Researcher: The target is an SprT-like domain-containing protein from Bacillota, possibly just one domain of it: MIGERKKKEIKSMIRDYKRLLNLGEYRITSRFKTTREDNDLKGCYALVYVDNPNKNIYLRFSTWDSIKMNRRELRKLVLHELLHSFFWELSDLFSATIDKCKITHRQKELLKDKYDNMENRKIGQLRKIIIKLERQRAKRIIKEG

The starting design is a 63-residue minibinder: GRFLVARSLKDGSPSKLIKRDDRIFARYSKRVKGKKVSAELEFPADTGLSISEMFDAVAEELS

Predicted structure:
């Protein structure tokens, strides 16, 4: 079972990144489940569910994987899940637009695939930038203190 | 309503589900010998299948 210290750490990361990503309009909740308790986590580190009409974001983390992760790994995971939420509306708009286009099924699949590749690349790039900026800020604080 | 589900799979494969209106669209992609292979399945919103079951069906389509 995941310890209370690690749960508190993850919730703190979620609070910090909620502010950084300007997700203040959303209520963000987190749960920690084994794959026995939640079959939807089978083969996954985590899952995000964005309910945009009600402005809710639900994060579910794998208990066994989370207990093994250090702070750096957990930060990457939390940030990655919240960045999916950040791209929610664009992903939905693109998919709906493509579905209405008068093109073949194969062409729709190709375009959706290209979009998914781009979104994943941008999530990775943004995650790296955010982490780099956090490290630079920490270095400045230490130097000035 | 509308919702999105995204999973962080251990093998790094992208996995995403979007519900629009009365339809659910589940996508799964993986790399095979450096090339991306993907599939999407559509389900009625009242399908009764869990998120895991829908993604399993998509993964089977890729097999």
């Amino acid at each position: 079972m995941i310890g209370e210290r690690k749960k508190k750490e993850i919730k703190s990361m979620i609070r910090d990144y909620k502010r950084l990503l300007n997700l203040g309009e959303y209520r963000i909740t987190s749960r920690f489940k084994t794959t026995r308790e939640d079959n939807d986590l089978k083969g996954c580190y985590a899952l995000v569910y964005v309910d945009n009409p009600n402005k809710n974001i639900y994060l579910r983390f794998s208990t066994w994987d989370s207990i093994k992760m250090n702070r750096r790994e957990l930060r990457k995971l939390v940030l990655h899940e919240l960045l999916h939420s950040f791209f929610w509306e664009l992903s939905d708009l693109f998919s709906a637009t493509i579905d209405k286009c008068k093109i073949t099924h194969r062409q729709k699949e190709l375009l959706k695939d290209k979009y998914d590749n781009m979104e994943n690349r941008k999530i990775g790039q943004l995650r790296k930038i955010i982490i780099k900026l956090e490290r630079q800020r920490a270095k400045r604080i230490i130097k000035e203190g | 309503g509308r919702f999105l589900v995204a999973r962080s799979l251990k093998d790094g494969s992208p996995s995403k589900l979007i519900k629009r209106d009365d339809r659910i669209f589940a996508r799964y992609s993986k790399r095979v010998k450096g090339k991306k292979v993907s599939a999407e399945l559509e389900f009625p919103a009242d399908t009764g299948l869990s998120i895991s079951e829908m993604f399993d069906a998509v993964a089977e389509e890729l097999s």

Modeller: All structures and outcomes here are computed, so each verdict reflects a predicted interface rather than a measured affinity.

Researcher: The first trial combines Lys10→Ile, Arg27→Val and Glu40→Met in the binder. Lys10, in a loop, lies against the target's Gly43, Cys44 and Tyr45 and forms a salt bridge with Asp65. Arg27, on strand 3, touches target Lys112 and pairs with Asp113 and Asp116, while Glu40, on strand 4, pairs with Lys112. What happens?

Modeller: Computed binding goes down, and the variant has no reliable placement on the target. Replacing complementary charges with hydrophobic groups probably costs the salt bridges, though no single mutation can be blamed.

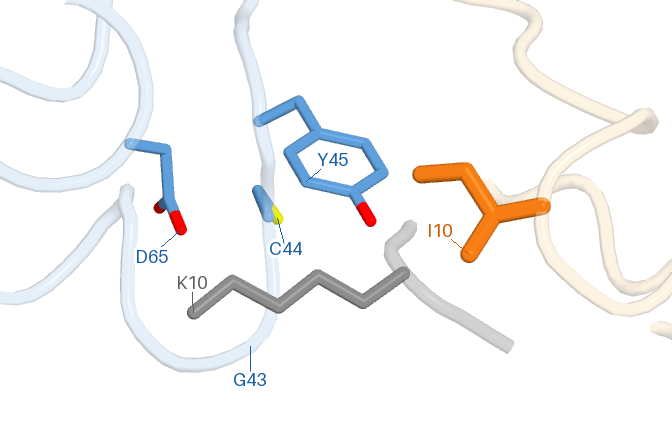
Lys10→Ile is overlaid on the parent's pose near Gly43, Cys44, Tyr45 and Asp65, with the old side chain gray, the new one orange and target residues blue. The close-ups each come from a single predicted structure, whose polar contacts are dashed; the description keeps to bonds found in a majority of the models.

Researcher: What about Arg7→Tyr, Arg27→His and Ile51→Gln together? Arg7, on strand 1, rests against the target's Cys44 and Leu47. Arg27 has its aspartate partners, and Ile51, in the helix, touches target Asp40.

Modeller: Predicted affinity decreases, and the binder's position becomes uncertain. Histidine is shorter than arginine and mostly neutral, so weaker charge pairing may contribute, but the mutations cannot be separated. The starting design remains the parent.

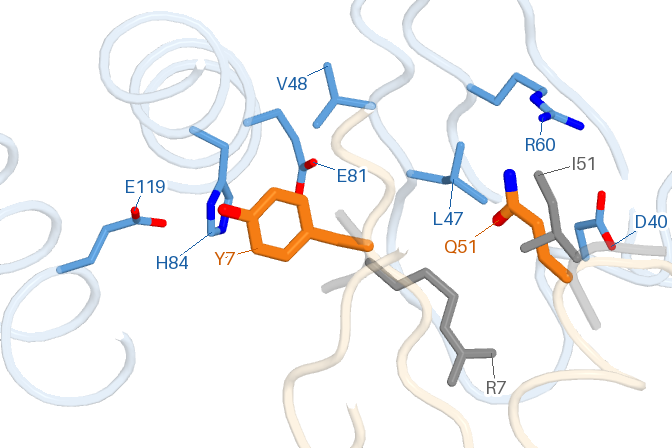
Arg7→Tyr and Ile51→Gln are overlaid on the parent's pose, with target residues including Asp40, Leu47 and Val48.

Researcher: And Leu4→Pro? In strand 1, Leu4 makes a backbone hydrogen bond with the target's Val50 and leans on Trp88.

Modeller: It is computed to be unfavorable, with no dependable model of the complex. Proline lacks an amide hydrogen and fits poorly within a strand, so it likely disrupts the pairing between the binder's strand and the target's.

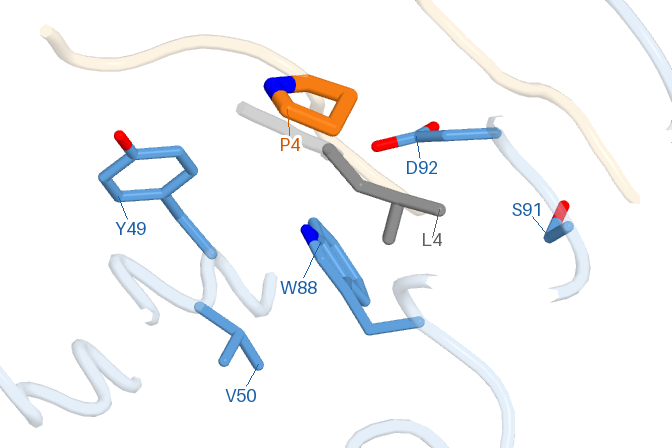
Leu4→Pro is shown with target Tyr49, Val50 and Trp88.

Researcher: How does Lys10→Arg fare? The lysine bonds through its backbone to target Gly43, lies along Cys44 and Tyr45, and reaches Asp65.

Modeller: Computed binding goes down, and the docking is no longer trustworthy. Positive charge alone is evidently not enough. Arginine's broader tip may fit this spot poorly, although there are no reliable contacts to confirm that.

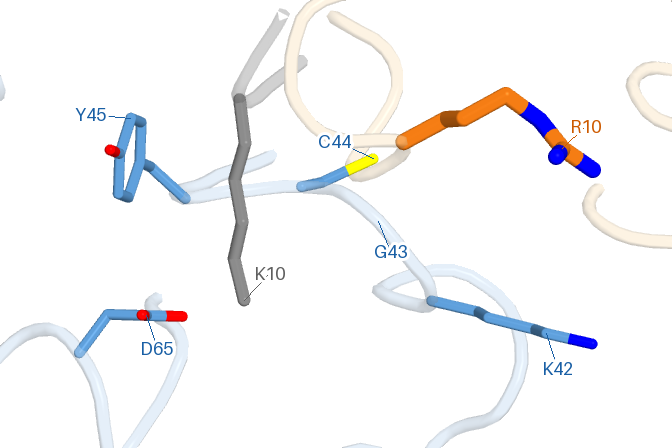
Lys10→Arg is overlaid on the parent's pose beside target Gly43, Cys44, Tyr45 and Asp65.

Researcher: Take Ser8→Thr, in strand 1. The serine has backbone hydrogen bonds to the target's Tyr45 and Ala46, and also bonds to Glu81.

Modeller: Predicted affinity increases, making this the new parent. Thr8 keeps those bonds and adds packing against target Tyr45 and His80. Elsewhere, binder Arg2 gains a backbone bond to target Asn52, and binder Ile51 meets target Tyr49. Threonine probably helps by retaining the hydroxyl while adding a methyl group and a preference for strands.

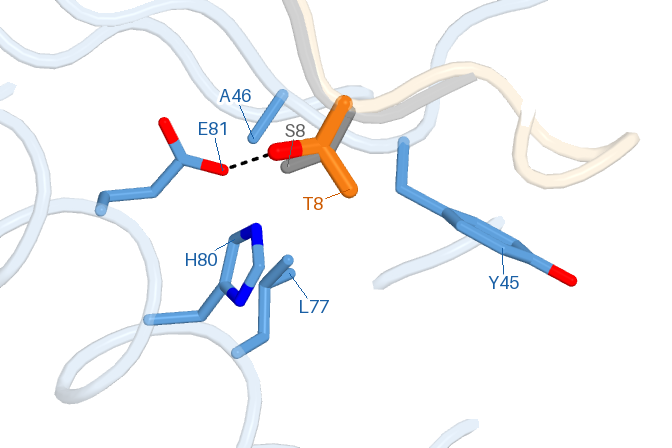
Ser8→Thr is shown with target Tyr45, Ala46, His80 and Glu81.

Researcher: What does Ile18→Phe do? Ile18 sits on strand 2, against the target's Asp92.

Modeller: Computed binding goes up, and the mutation is carried forward. Phe18 touches target Ser91 as well as Asp92. The ring seems to cover more of that helix, enough to outweigh the packing lost between binder Glu40 and target Lys112, and between binder Ile51 and target Tyr49.

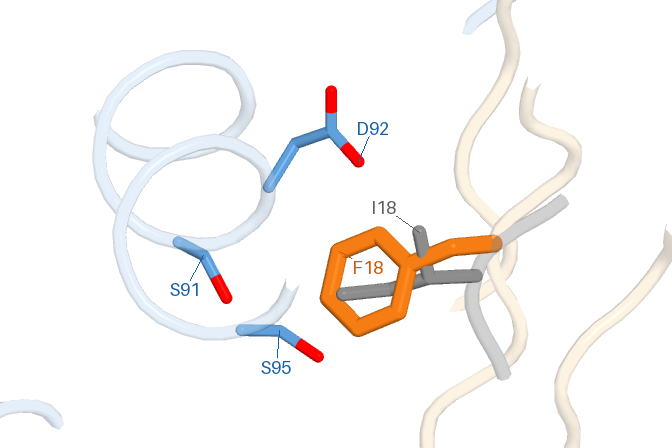
Ile18→Phe is shown with target Ser91, Asp92 and Ser95.

Researcher: Then there is Arg27→Gln. In this parent, the arginine bonds to the backbone of target Glu109, lies against Lys112, and forms salt bridges with Asp113 and Asp116.

Modeller: Predicted affinity decreases sharply, and no convincing bound arrangement emerges. Glutamine can make hydrogen bonds, but it is shorter and uncharged, so it probably replaces neither the salt bridges nor the packing.

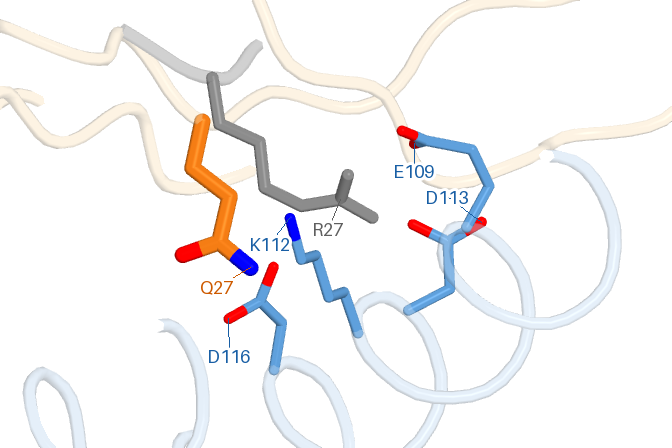
Arg27→Gln is overlaid on the parent's pose near target Glu109, Lys112, Asp113 and Asp116.

Researcher: Suppose Lys10→Glu, Phe18→Trp and Glu40→Asp come together. Lys10 pairs with the target's Asp65, and Phe18 covers its Ser91 and Asp92. Binder Glu40 pairs with target Lys112 but also lies near the like-charged Asp99.

Modeller: The set is computed to be strongly unfavorable, leaving the binder without a settled position. Glu10 could turn attraction to Asp65 into repulsion. The larger ring at 18 and shorter acid at 40 may also matter, but their effects are not isolated.

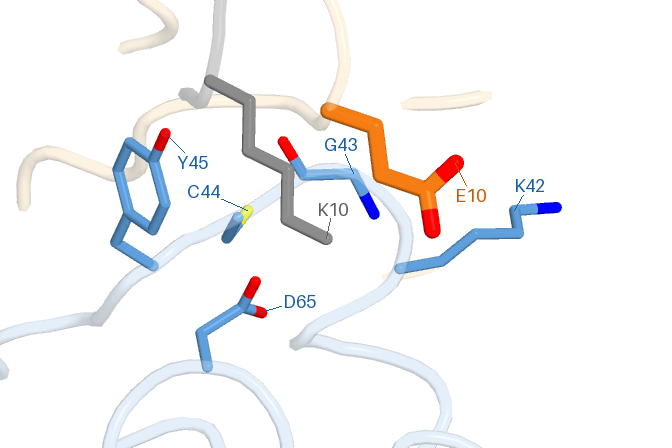
Lys10→Glu is overlaid on the parent's pose beside target Gly43, Cys44, Tyr45 and Asp65.

Researcher: How about Arg27→Phe? The arginine still contacts target Glu109, Lys112, Asp113 and Asp116.

Modeller: Computed binding goes down, so the parent keeps arginine. Phe27 rests against target Lys112 and Asp113 without making salt bridges. Binder Lys36 picks up a salt bridge to Asp113, binder Ser38 loses its hydrogen bond there, and binder Glu40 gains contacts with target Glu109 and Lys112. In this setting, the ring's packing apparently makes up for only part of what arginine supplies.

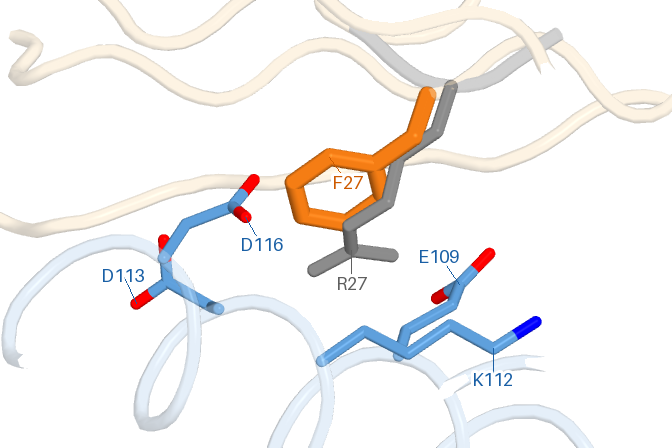
Arg27→Phe is shown with target Glu109, Lys112, Asp113 and Asp116.

Researcher: In the binder's helix, Ser52 lies against the target's Asn39 and Asp40 and hydrogen-bonds to both. What comes of Ser52→Asp?

Modeller: A large decrease in predicted affinity, with no credible placement of the binder. The likely cause is repulsion, since a small neutral hydroxyl gives way to a negative charge right beside target Asp40.

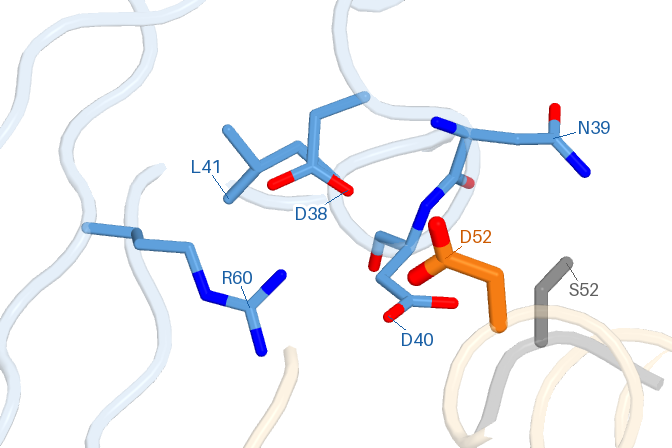
Ser52→Asp is overlaid on the parent's pose near target Asp38, Asn39 and Asp40.

Researcher: And Arg20→Trp, on strand 2? Arg20 touches the target's Ala96 and forms salt bridges with Asp92 and Asp99.

Modeller: Computed binding goes down steeply, and the modelled complex is unreliable. This acidic stretch of helix probably suits a long, flexible, positive side chain. Tryptophan is bulky and has no charge to offer either aspartate.

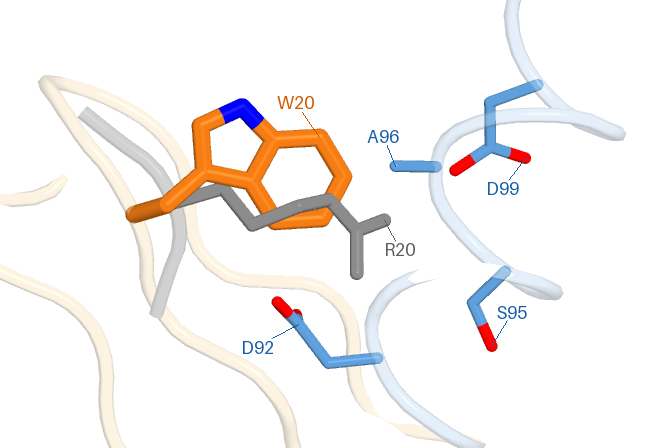
Arg20→Trp is shown with target Asp92, Ser95, Ala96 and Asp99.

Researcher: Consider Val5→Ala with Lys10→Arg and Arg27→Asn. Val5, in strand 1, sits against the target's Leu47 and Tyr49. Lys10 pairs with target Asp65, and Arg27 with Asp113 and Asp116.

Modeller: Together they are computed to be very unfavorable, and where the binder sits is unclear. Lys10→Arg already lowers predicted affinity by itself, asparagine resembles the glutamine tried at 27, and alanine offers less hydrophobic surface. Any or all could contribute.

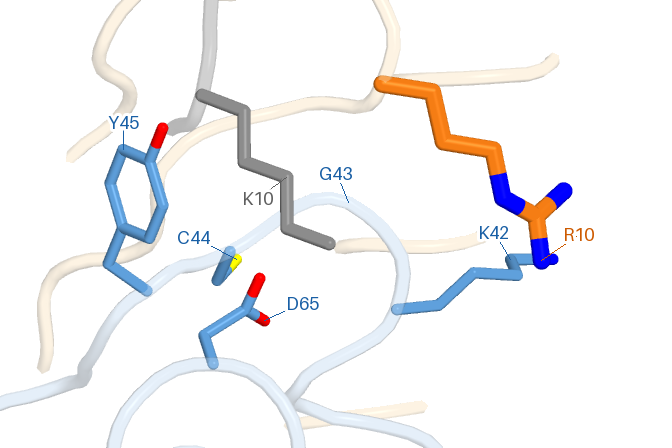
Lys10→Arg is overlaid on the parent's pose near target Lys42, Gly43, Cys44, Tyr45 and Asp65.

Researcher: What about Ala6→Gly? Midway along strand 1, Ala6 bonds through its backbone to the target's Val48 and touches His84.

Modeller: Predicted affinity decreases greatly. Gly6 preserves the backbone bond but loses the contact with His84. The methyl group probably fills a useful space, and glycine's flexibility may also destabilize the strand.

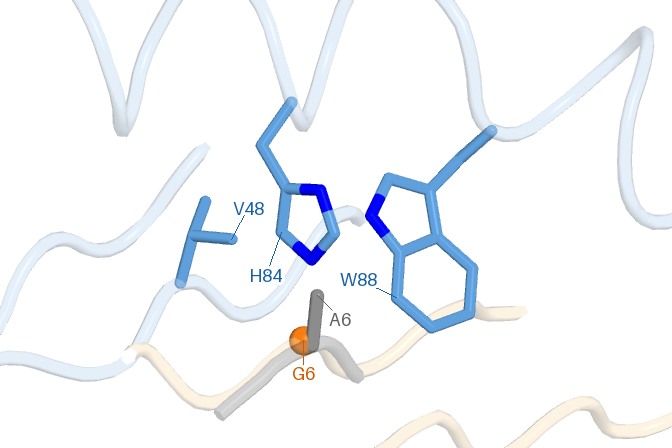
Ala6→Gly is shown with target Val48, His84 and Trp88.

Researcher: How does Leu4→Tyr turn out? Leu4 has its backbone bond to target Val50, and contacts both that residue and Trp88.

Modeller: It is computed to be favorable and becomes part of the parent. Tyr4 keeps the same partners, while binder Arg2 gains packing against target Trp88, and binder Phe3 against Asp51 and Pro53. Unlike proline, tyrosine suits a strand, and its ring may seat this end more snugly, though its own contacts do not explain the gain.

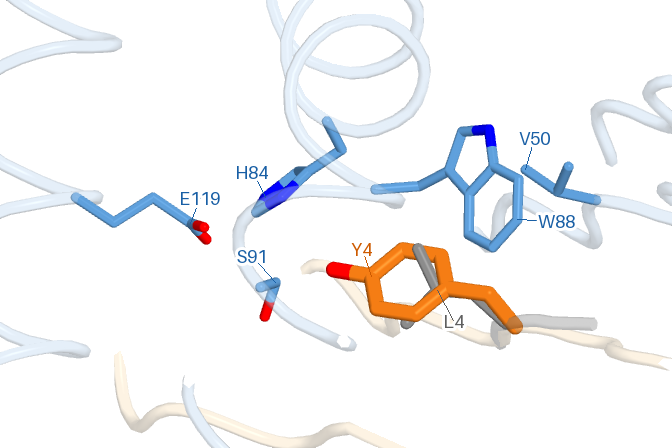
Leu4→Tyr is shown with target Val50, His84 and Trp88.

Researcher: At the end of strand 1, Leu9 rests on the target's Cys44. What happens with Leu9→Pro?

Modeller: Computed binding goes down. Pro9 only grazes target Gly43, Cys44 and Tyr45, and binder Pro14 loses touch with target Asp116. Binder Arg7 and Arg20 gain hydrogen bonds to target Asp40 and Ser95, respectively, but these apparently do not offset the lost packing and proline's constraint on the backbone.

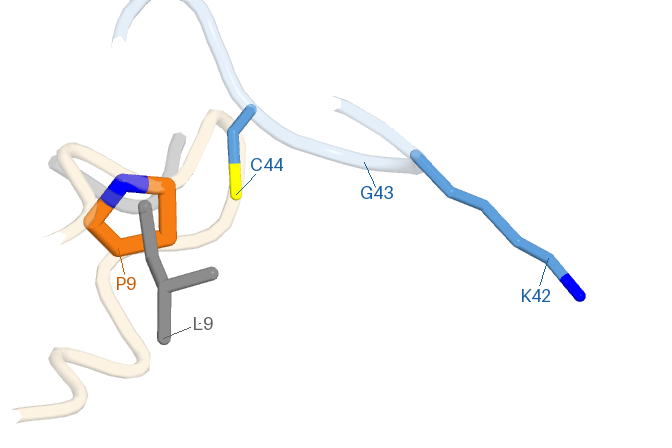
Leu9→Pro is shown with target Lys42, Gly43 and Cys44.

Researcher: Now take Pro14→Thr, Arg27→Phe and Tyr28→Val. Pro14, on strand 2, touches the target's Asp116. Arg27 lies against target Lys112 and now pairs with Glu109, Asp113 and Asp116. Tyr28, on strand 3, has no consistent contact with the target.

Modeller: Predicted affinity increases, and all three mutations join the parent. Thr14 hydrogen-bonds to target Asp116 and Asn120, Phe27 spreads across Lys112, Asp113 and Asp116, and Val28 still has no regular partner. Binder Arg20 gains a bond to target Ser95, while binder Lys16 loses one to Ser91.

Arg27→Phe alone is computed to be unfavorable in an earlier parent, so context seems to matter. Thr14 may supply polar bonding that the ring cannot, but the credit belongs to the combination.

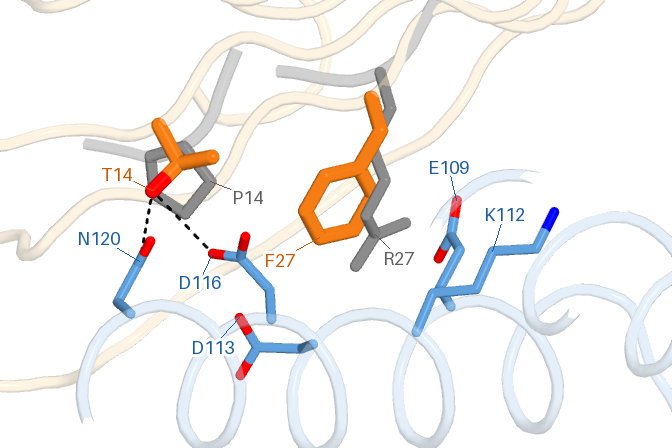
Arg27→Phe and Pro14→Thr are shown with target Glu109, Lys112, Asp113, Asp116 and Asn120.

Researcher: And Lys36→His, on strand 4? The lysine forms a salt bridge with the target's Asp113 and a hydrogen bond with Asn117.

Modeller: Computed binding is essentially unchanged, and the parent stays as it is. His36 only brushes those residues, which suggests that the lysine's bonds add little here.

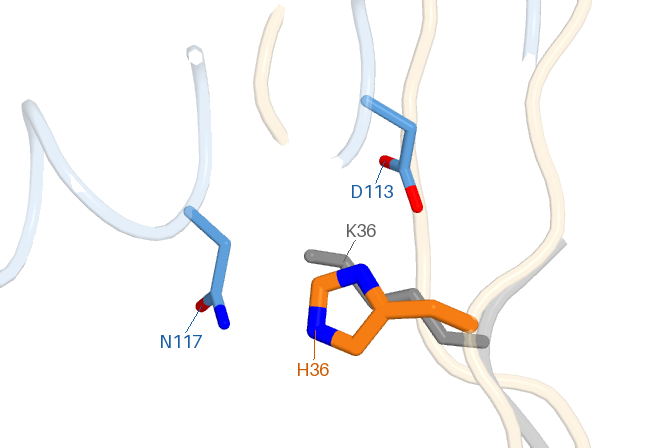
Lys36→His is shown with target Asp113 and Asn117.

Researcher: Which design comes out best overall?

Modeller: The one carrying Leu4→Tyr, Ser8→Thr, Pro14→Thr, Ile18→Phe, Arg27→Phe and Tyr28→Val. Its interface is modelled with confidence, and its predicted affinity is far above that of the starting design.

Its sequence is: GRFYVARTLKDGSTSKLFKRDDRIFAFVSKRVKGKKVSAELEFPADTGLSISEMFDAVAEELS

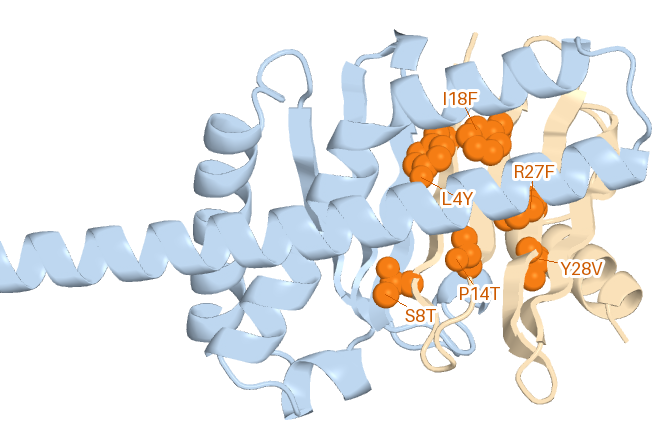
The whole final complex has the target in pale blue, the binder in pale orange and the side chains that differ from the start as orange spheres.

Researcher: So what does this target want from a binder?

Modeller: The predictions favor a binder strand paired backbone to backbone with the target's Tyr45 to Val50. Along it, they prefer tyrosine at binder position 4 against target Trp88, alanine's methyl at 6 against His84, threonine at 8 by His80 and Glu81, and leucine at 9 on Cys44. Lysine follows at 10, reaching target Asp65.

Against the target's helices, they favor phenylalanine at binder position 18 over Ser91 and Asp92, arginine at 20 for Asp92 and Asp99, and a small neutral hydroxyl at 52 beside Asp40. Position 27 wants arginine, or phenylalanine when accompanied by Thr14 and Val28. Position 36 accepts lysine or histidine.

The changes predicted to cost binding, and so to avoid, are proline at 4 or 9, glycine at 6, arginine at 10, tryptophan at 20, glutamine at 27 and aspartate at 52.